Researcher: Which surface of the target does this nanobody cover?

Modeller: It lies across several strands of a YCII-related domain-containing protein from Blautia, reaching nearby loops and a helical stretch. The structures and binding outcomes here are all computed predictions, not measurements.

Researcher: The target sequence is: MKYVLIFSDGESIEAETCETRKEAHEKMVKSYEKYYPEDQNETWADMSYLGEESALLYLNGDGTCCWSIYAV

The starting nanobody is: QVQLQESGGGLVQAGGSLRLSCAASAALSDNYMYGWYRQAPGKERAAAAAADFNGETRAADSVKGRFTISRDNAKNTVYLQMNSLKPEDTAVYYCAAFDFFGARFDYWGQGTQVTVSS

Backbone model:
């Protein structure tokens, strides 16, 4: 069973195939941390989340990044 | 094409409760998440409560433990239960549907006023 990590930033969608759920999750975490704003507004930070199978990052309320992991 | 319609706003005294409703005119596909957002006078619109992609609920720290989002799929309706209301909760409350794959808000309601008097 393979896994797909999907990333969207409101302009494009990227997909990456991974062999395990753990691999996909680790890549999602690294990507989330890469996009995390240095000056993230506290209110939007409260609603952002990094979960086991999905993540949502509000960029100070001006934009959004989303991640999801699917078994394929 | 989908329209969101809020109801349930009004005047309430501090410590009181309100339940807001958001009816969707049609069922949205599974990639949509519903959330409640609010804009107080002179402030930017901010998130209040939302469901995440897995259906788990989240709330801003300022309302955590007091506000609860829920959904009735049979009615295409999303609710915001607001308890222990404070004057700082005074705002226009908006329901929104967020396209998780598009990473964008596709639908917004027109808003409902909530006023909490001291």
């Amino acid at each position: 069973m393979k896994y797909v990590l999907i990333f969207s930033d409101g302009e494009s969608i990227e997909a990456e195939t991974c062999e395990t759920r753990k691999e996909a999750h680790e890549k999602m975490v690294k990507s989330y941390e890469k996009y995390y704003p240095e000056d993230q507004n506290e209110t939007w930070a409260d609603m952002s989340y990094l979960g086991e199978e999905s993540a949502l990052l509000y960029l100070n309320g001006d934009g959004t990044c989303c991640w999801s992991i699917y078994a394929v | 094409q989908v329209q969101l319609q809020e109801s349930g706003g009004g005047l309430v005294q501090a410590g009181g409760s309100l339940r807001l409703s958001c009816a969707a005119s049609a069922a949205l596909s599974d990639n949509y998440m519903y959330g409640w957002y609010r804009q107080a006078p002179g402030k930017e619109r901010a998130a209040a409560a939302a469901a995440d992609f897995n259906g788990e609920t989240r709330a801003a720290d300022s309302v955590k433990g007091r506000f609860t989002i829920s959904r009735d799929n049979a009615k295409n309706t999303v609710y915001l239960q607001m308890n222990s209301l404070k004057p700082e909760d005074t705002a226009v409350y908006y329901c929104a549907a967020f396209d998780f794959f598009g990473a964008r808000f596709d639908y917004w309601g027109q808003g409902t006023q909530v006023t909490v008097s001291s």

Numbering runs sequentially along each chain, without an antibody scheme. What does F100Y in the binder's CDR3 do?

Modeller: It ranks far lower than the parent sequence, meaning the best design so far. F100 rests against target S54, A55, L56, C66 and W67, whereas the mutant has no reliable pose. The added hydroxyl may be hard to accommodate on this largely nonpolar patch.

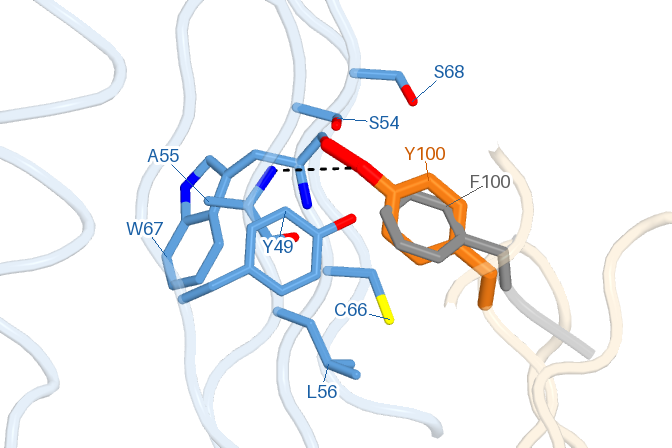
F100Y near target L56, C66 and W67, with the old side chain gray, the new one orange and target residues blue. Only one of the repeated predictions is pictured each time, with dashes for its possible hydrogen bonds; the text counts only contacts that most of the models share.

Researcher: What about F100R?

Modeller: The predicted effect is strongly negative, and the binder cannot be placed with confidence. Arginine brings a charge to the same patch, probably with nothing to make up for the water it must shed.

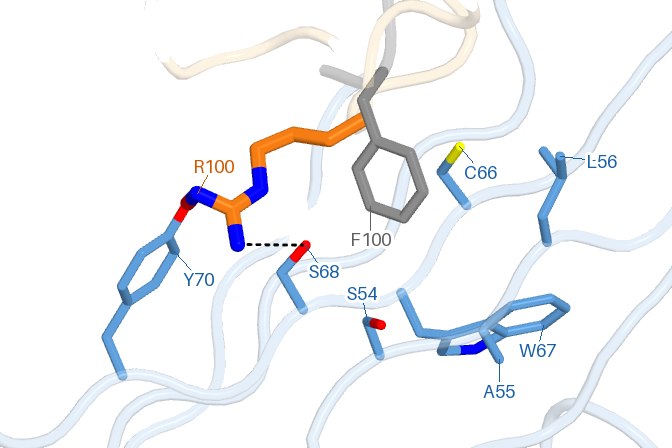
F100R beside target L56, C66 and W67.

Researcher: And F100G together with A103G?

Modeller: That mutant is predicted to bind much more weakly, with an uncertain pose. It removes both the ring and the methyl of A103, which sits against target S8, D9 and C66. Lost packing and a looser CDR3 could both contribute.

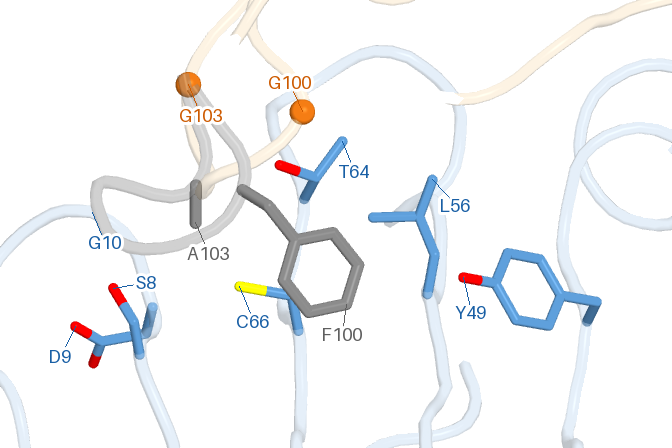
F100G and A103G with target S8, D9, L56 and C66.

Researcher: How does F105H fare, further along CDR3?

Modeller: It ranks far lower. F105 leans on target Y58, and the smaller, more polar histidine may replace it poorly, though there is no dependable pose to show this.

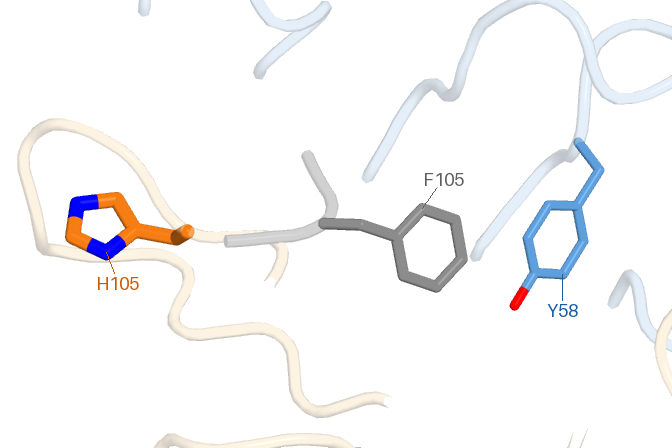
F105H laid onto the parent's pose beside target Y58.

Researcher: What happens with F98Y in the same loop?

Modeller: Predicted binding is much weaker. F98 lies against target L56, T64 and C66, while the mutant's placement is unresolved. As at position 100, an extra hydroxyl may cause crowding or lack a hydrogen-bond partner.

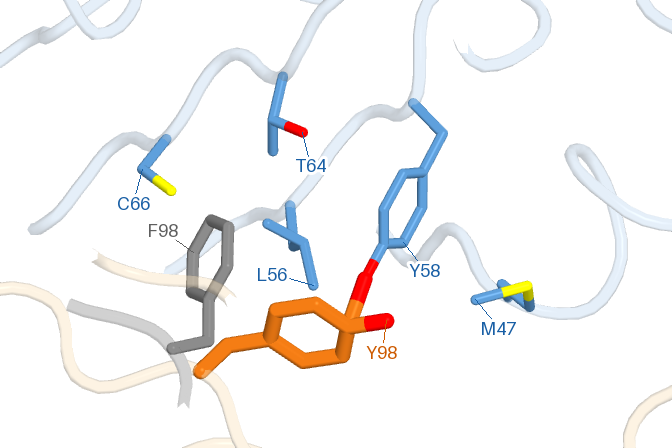
F98Y among target L56, T64 and C66.

Researcher: And M33F, in CDR1?

Modeller: This ranks lower. M33 only grazes target L56, and the mutant has no clear pose, so the contacts do not explain the loss.

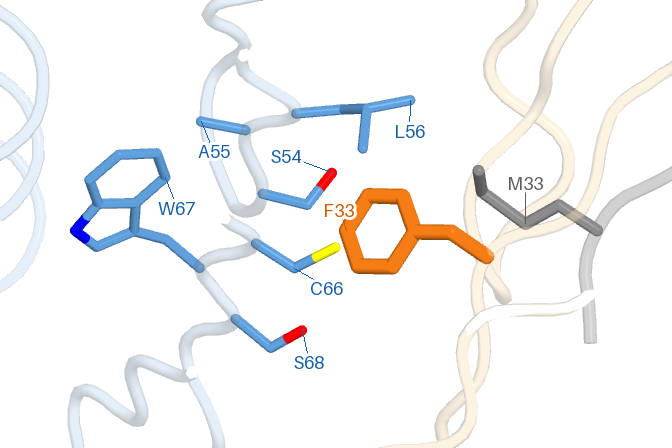
M33F near target S54, L56 and C66.

Researcher: Suppose CDR3 takes F100L and F101I.

Modeller: The predicted effect is negative, and the pose is uncertain. Next to F100, F101 touches target Y70 and makes a backbone hydrogen bond to target S8. Both swaps stay hydrophobic, so shape may matter, but their effects cannot be separated.

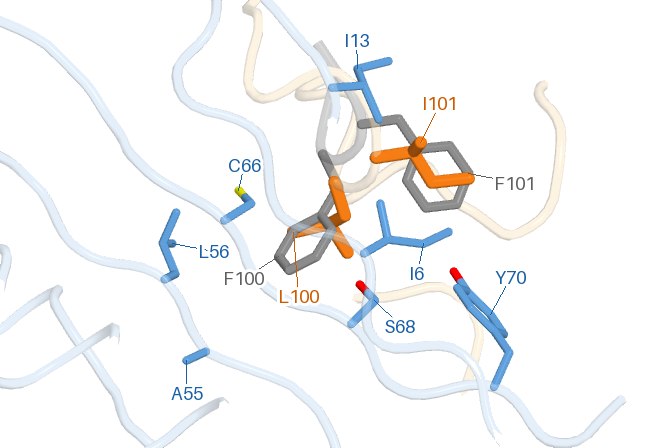
F100L and F101I with target I6, L56, C66 and Y70.

Researcher: What about R58M in CDR2 with F100W?

Modeller: The pair ranks far lower and leaves no trustworthy pose. Binder R58 lies along target M47 and Y49. Losing its charge could matter, as could fitting a bulkier ring at position 100.

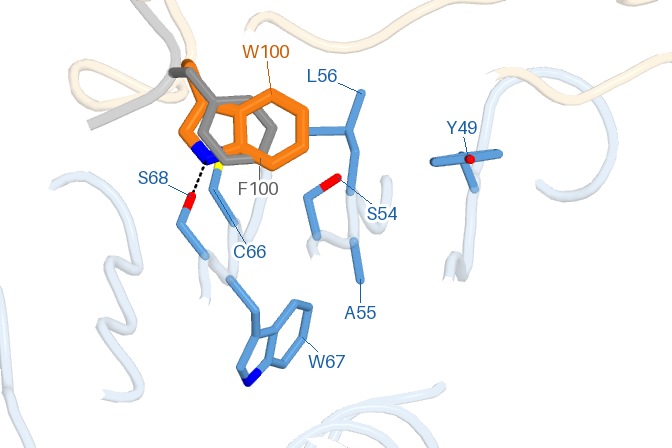
F100W beside target L56, C66 and W67.

Researcher: How do T57P in CDR2 and R104S in CDR3 fare?

Modeller: The mutant is predicted to bind more weakly. Neither original residue touches the target consistently, and the new pose is unreliable, so contacts offer no explanation. Altered loop shape is one possibility.

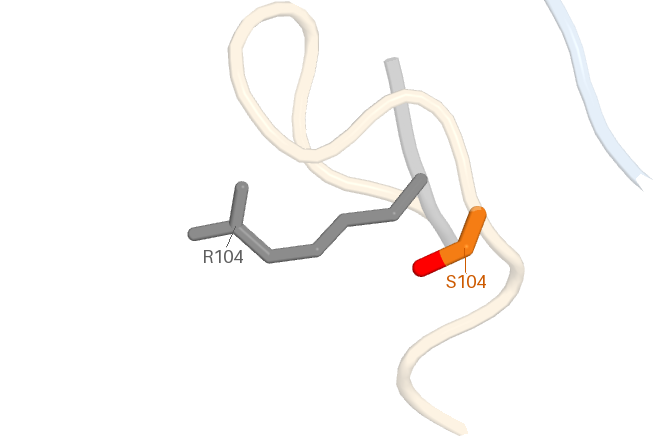
R104S, with no target residue close enough to draw.

Researcher: What does G102R do in CDR3?

Modeller: It ranks higher and becomes the parent sequence. Glycine and arginine both make a backbone-to-backbone hydrogen bond with target G10, so the contacts leave the gain unexplained. Arginine might restrain the loop or complement the target's overall negative charge.

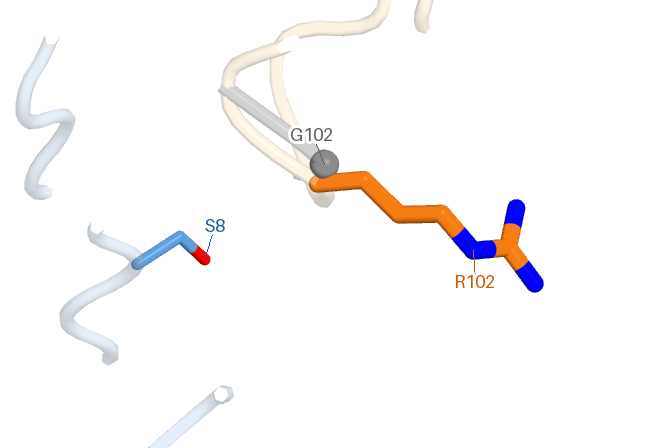
G102R near target S8.

Researcher: And F53P with R58H, both in CDR2?

Modeller: The predicted effect is positive, and both swaps join the parent sequence. F53 makes a backbone hydrogen bond to target Y49 and rests on target S54 and Y70, whereas proline only brushes those last two. H58 keeps arginine's contact with target Y49.

The pose also shifts. Binder M33 now meets target Y49, while binder D52 leaves Y49 to pack against and hydrogen-bond with target S54. In the framework, Y37 loses its hydrogen bond to target Y58, and A47 loses contact with target W44. Proline may stiffen CDR2 in a useful shape, but neither swap can take the credit alone.

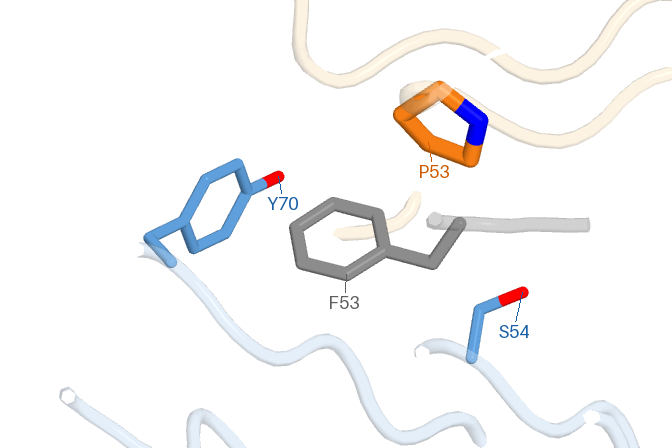
F53P near target S54 and Y70, with the old binder laid onto the new pose.

Researcher: What if that histidine changes, with H58M?

Modeller: The mutant ranks far lower. Both side chains lie against target Y49, so the contact alone does not account for it. Histidine's flat, polar ring may suit the tyrosine better than flexible, nonpolar methionine does.

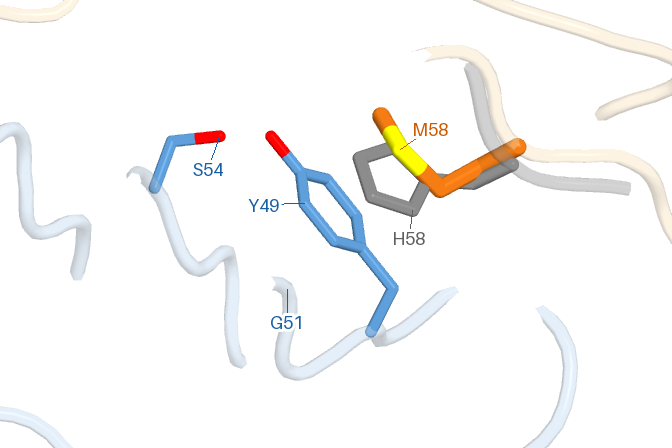
H58M with target Y49, G51 and S54.

Researcher: How about E56D in CDR2 with F105D?

Modeller: Binding is predicted to be much weaker, with no settled pose. Binder E56 packs against target G51 and E52 and hydrogen-bonds to the backbone of target E52 and E53, which the shorter aspartate may not reach. F105 now only skims target Y58, but a charge there could also be costly.

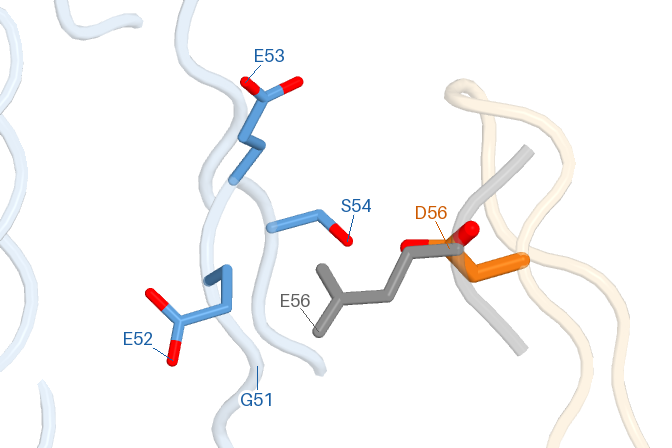
E56D beside target G51, E52 and E53.

Researcher: What follows from M33E in CDR1 and N54S in CDR2?

Modeller: This mutant is predicted to bind more tightly, and both swaps enter the parent sequence. M33's packing against target Y49 and L56 gives way to a hydrogen bond from E33 to Y49. At binder position 54, serine stays against target E53 but gives up asparagine's hydrogen bonds to that residue and to the backbone of target I69.

Elsewhere, binder D52 regains contact with target Y49, and binder E56 loses its bond to the backbone of target E53. A carboxylate is a good partner for a tyrosine hydroxyl, which may explain the gain, though the swaps are not tested apart.

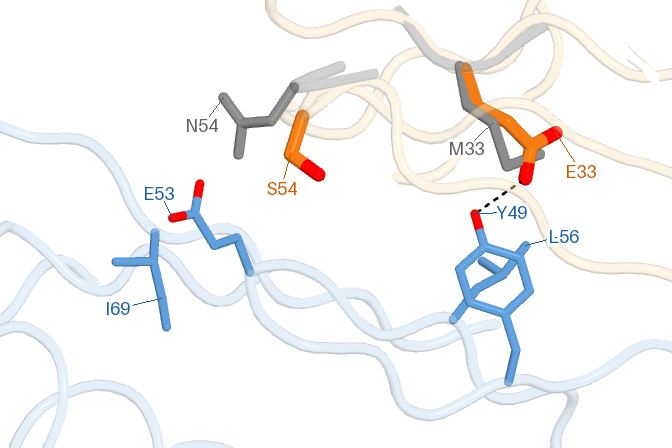
M33E and N54S with target Y49, E53, L56 and I69.

Researcher: And N31T in CDR1 with F100L?

Modeller: It ranks lower. Either residue at position 31 hardly reaches target Y70. Leucine keeps target C66 and picks up S68, but loses phenylalanine's contacts with S54, A55 and W67. Binder D30 gains a backbone hydrogen bond to target Y70, while binder Y37 and D52 lose target M47 and Y49 respectively. Leucine may cover the strands less well, although both mutants containing it carry another swap.

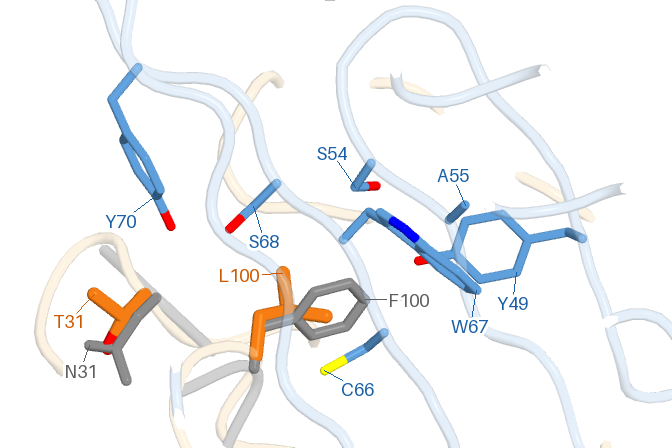
F100L and N31T near target C66, W67, S68 and Y70.

Researcher: What about F98R with F105Y?

Modeller: The predicted effect is strongly negative, and the binder's placement is doubtful. Arginine puts a charge where F98 meets target L56, T64 and C66, while tyrosine adds a hydroxyl near target Y58. Either could be responsible.

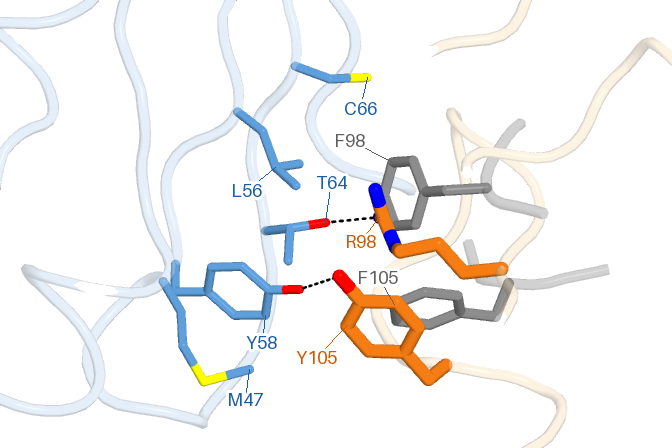
F98R and F105Y with target L56, Y58, T64 and C66.

Researcher: How does D52N fare in CDR2?

Modeller: It ranks lower. Asparagine keeps the packing and hydrogen bond with target S54 but loses target Y49. Binder F100 also loses target A55, although binder E56 regains its bond to the backbone of target E53. Aspartate may therefore help seat the loops, beyond supplying a hydrogen bond.

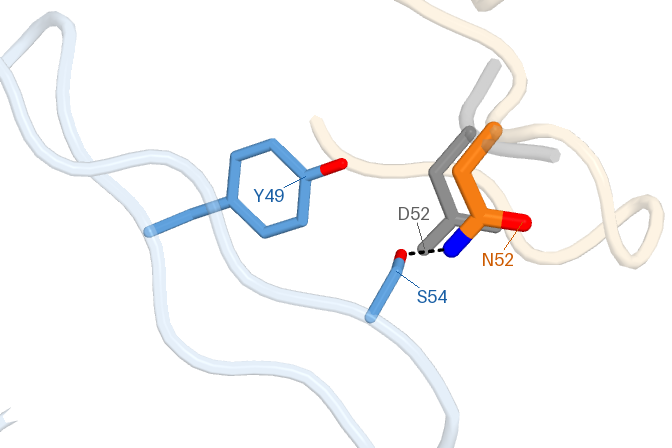
D52N beside target Y49 and S54.

Researcher: And F101L with F105W?

Modeller: That pair is predicted to bind far more weakly. In this parent sequence, F101 spans target I6, I13 and Y70. Leucine retains only I6, plus the backbone hydrogen bond to target S8. W105 makes fuller contact with target Y58 than F105 does. The cost may lie in reduced coverage at 101, added bulk at 105, or both.

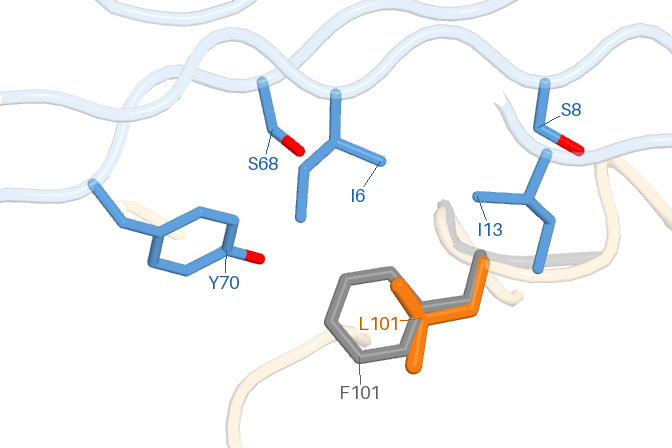
F101L with target I6, S8, I13 and Y70.

Researcher: What do D52Y and F101K do together?

Modeller: They rank far lower, with no convincing pose. Tyrosine may be too large where D52 fits against target Y49 and S54, and lysine brings a charge to the hydrophobic patch of target I6, I13 and Y70. Their separate effects are unknown.

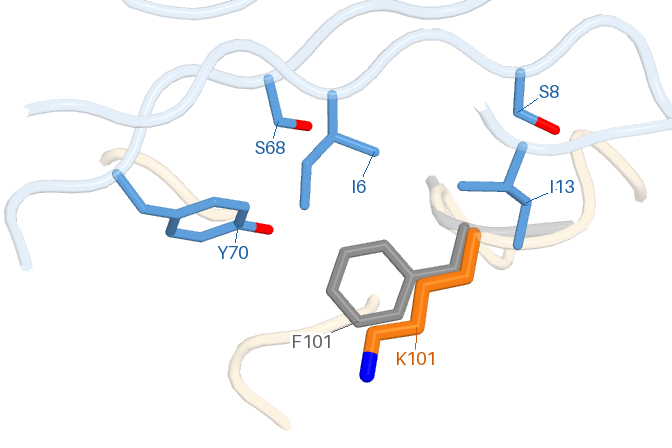
F101K near target I6, I13 and Y70.

Researcher: Which design comes out best overall?

Modeller: The one carrying M33E, F53P, N54S, R58H and G102R. It ranks far higher than the start, and its interface is predicted with confidence.

Its sequence is: QVQLQESGGGLVQAGGSLRLSCAASAALSDNYEYGWYRQAPGKERAAAAAADPSGETHAADSVKGRFTISRDNAKNTVYLQMNSLKPEDTAVYYCAAFDFFRARFDYWGQGTQVTVSS

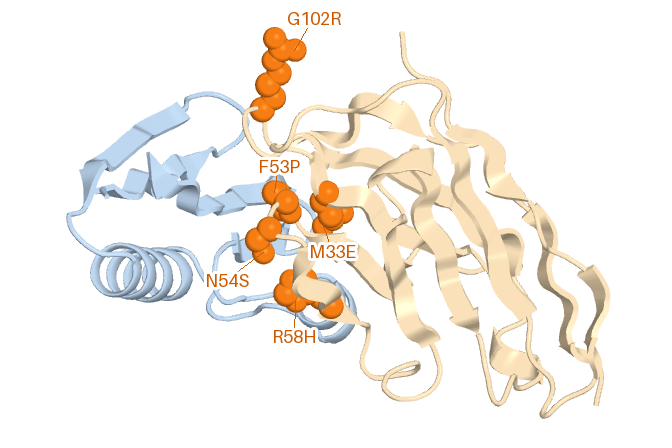
The whole final complex, with the target pale blue, the binder pale orange and side chains that differ from the start as orange spheres.

Researcher: So what does this target want from a binder?

Modeller: The predictions favor CDR3 phenylalanines on the strands: F98 against target L56, T64 and C66, F100 against target S54, A55, C66 and W67, and F101 against target I6, I13 and Y70. They also favor keeping F105, despite its light contact. The evidence is most direct at 98, 100 and 105, where single swaps rank far lower.

Around that core, the favored contacts are more polar. Binder E33, D52 and H58 gather around target Y49, D52 hydrogen-bonds to target S54, and binder E56 reaches the backbone of target E52. Framework Y37 and A47 rest on target M47. Arginine is preferred to glycine at binder position 102, while proline at 53 and serine at 54 are supported only as parts of pairs.

The predictions argue against adding hydroxyls or charges to the CDR3 phenylalanine positions, changing their size, neutralizing D52, or placing methionine at binder position 58.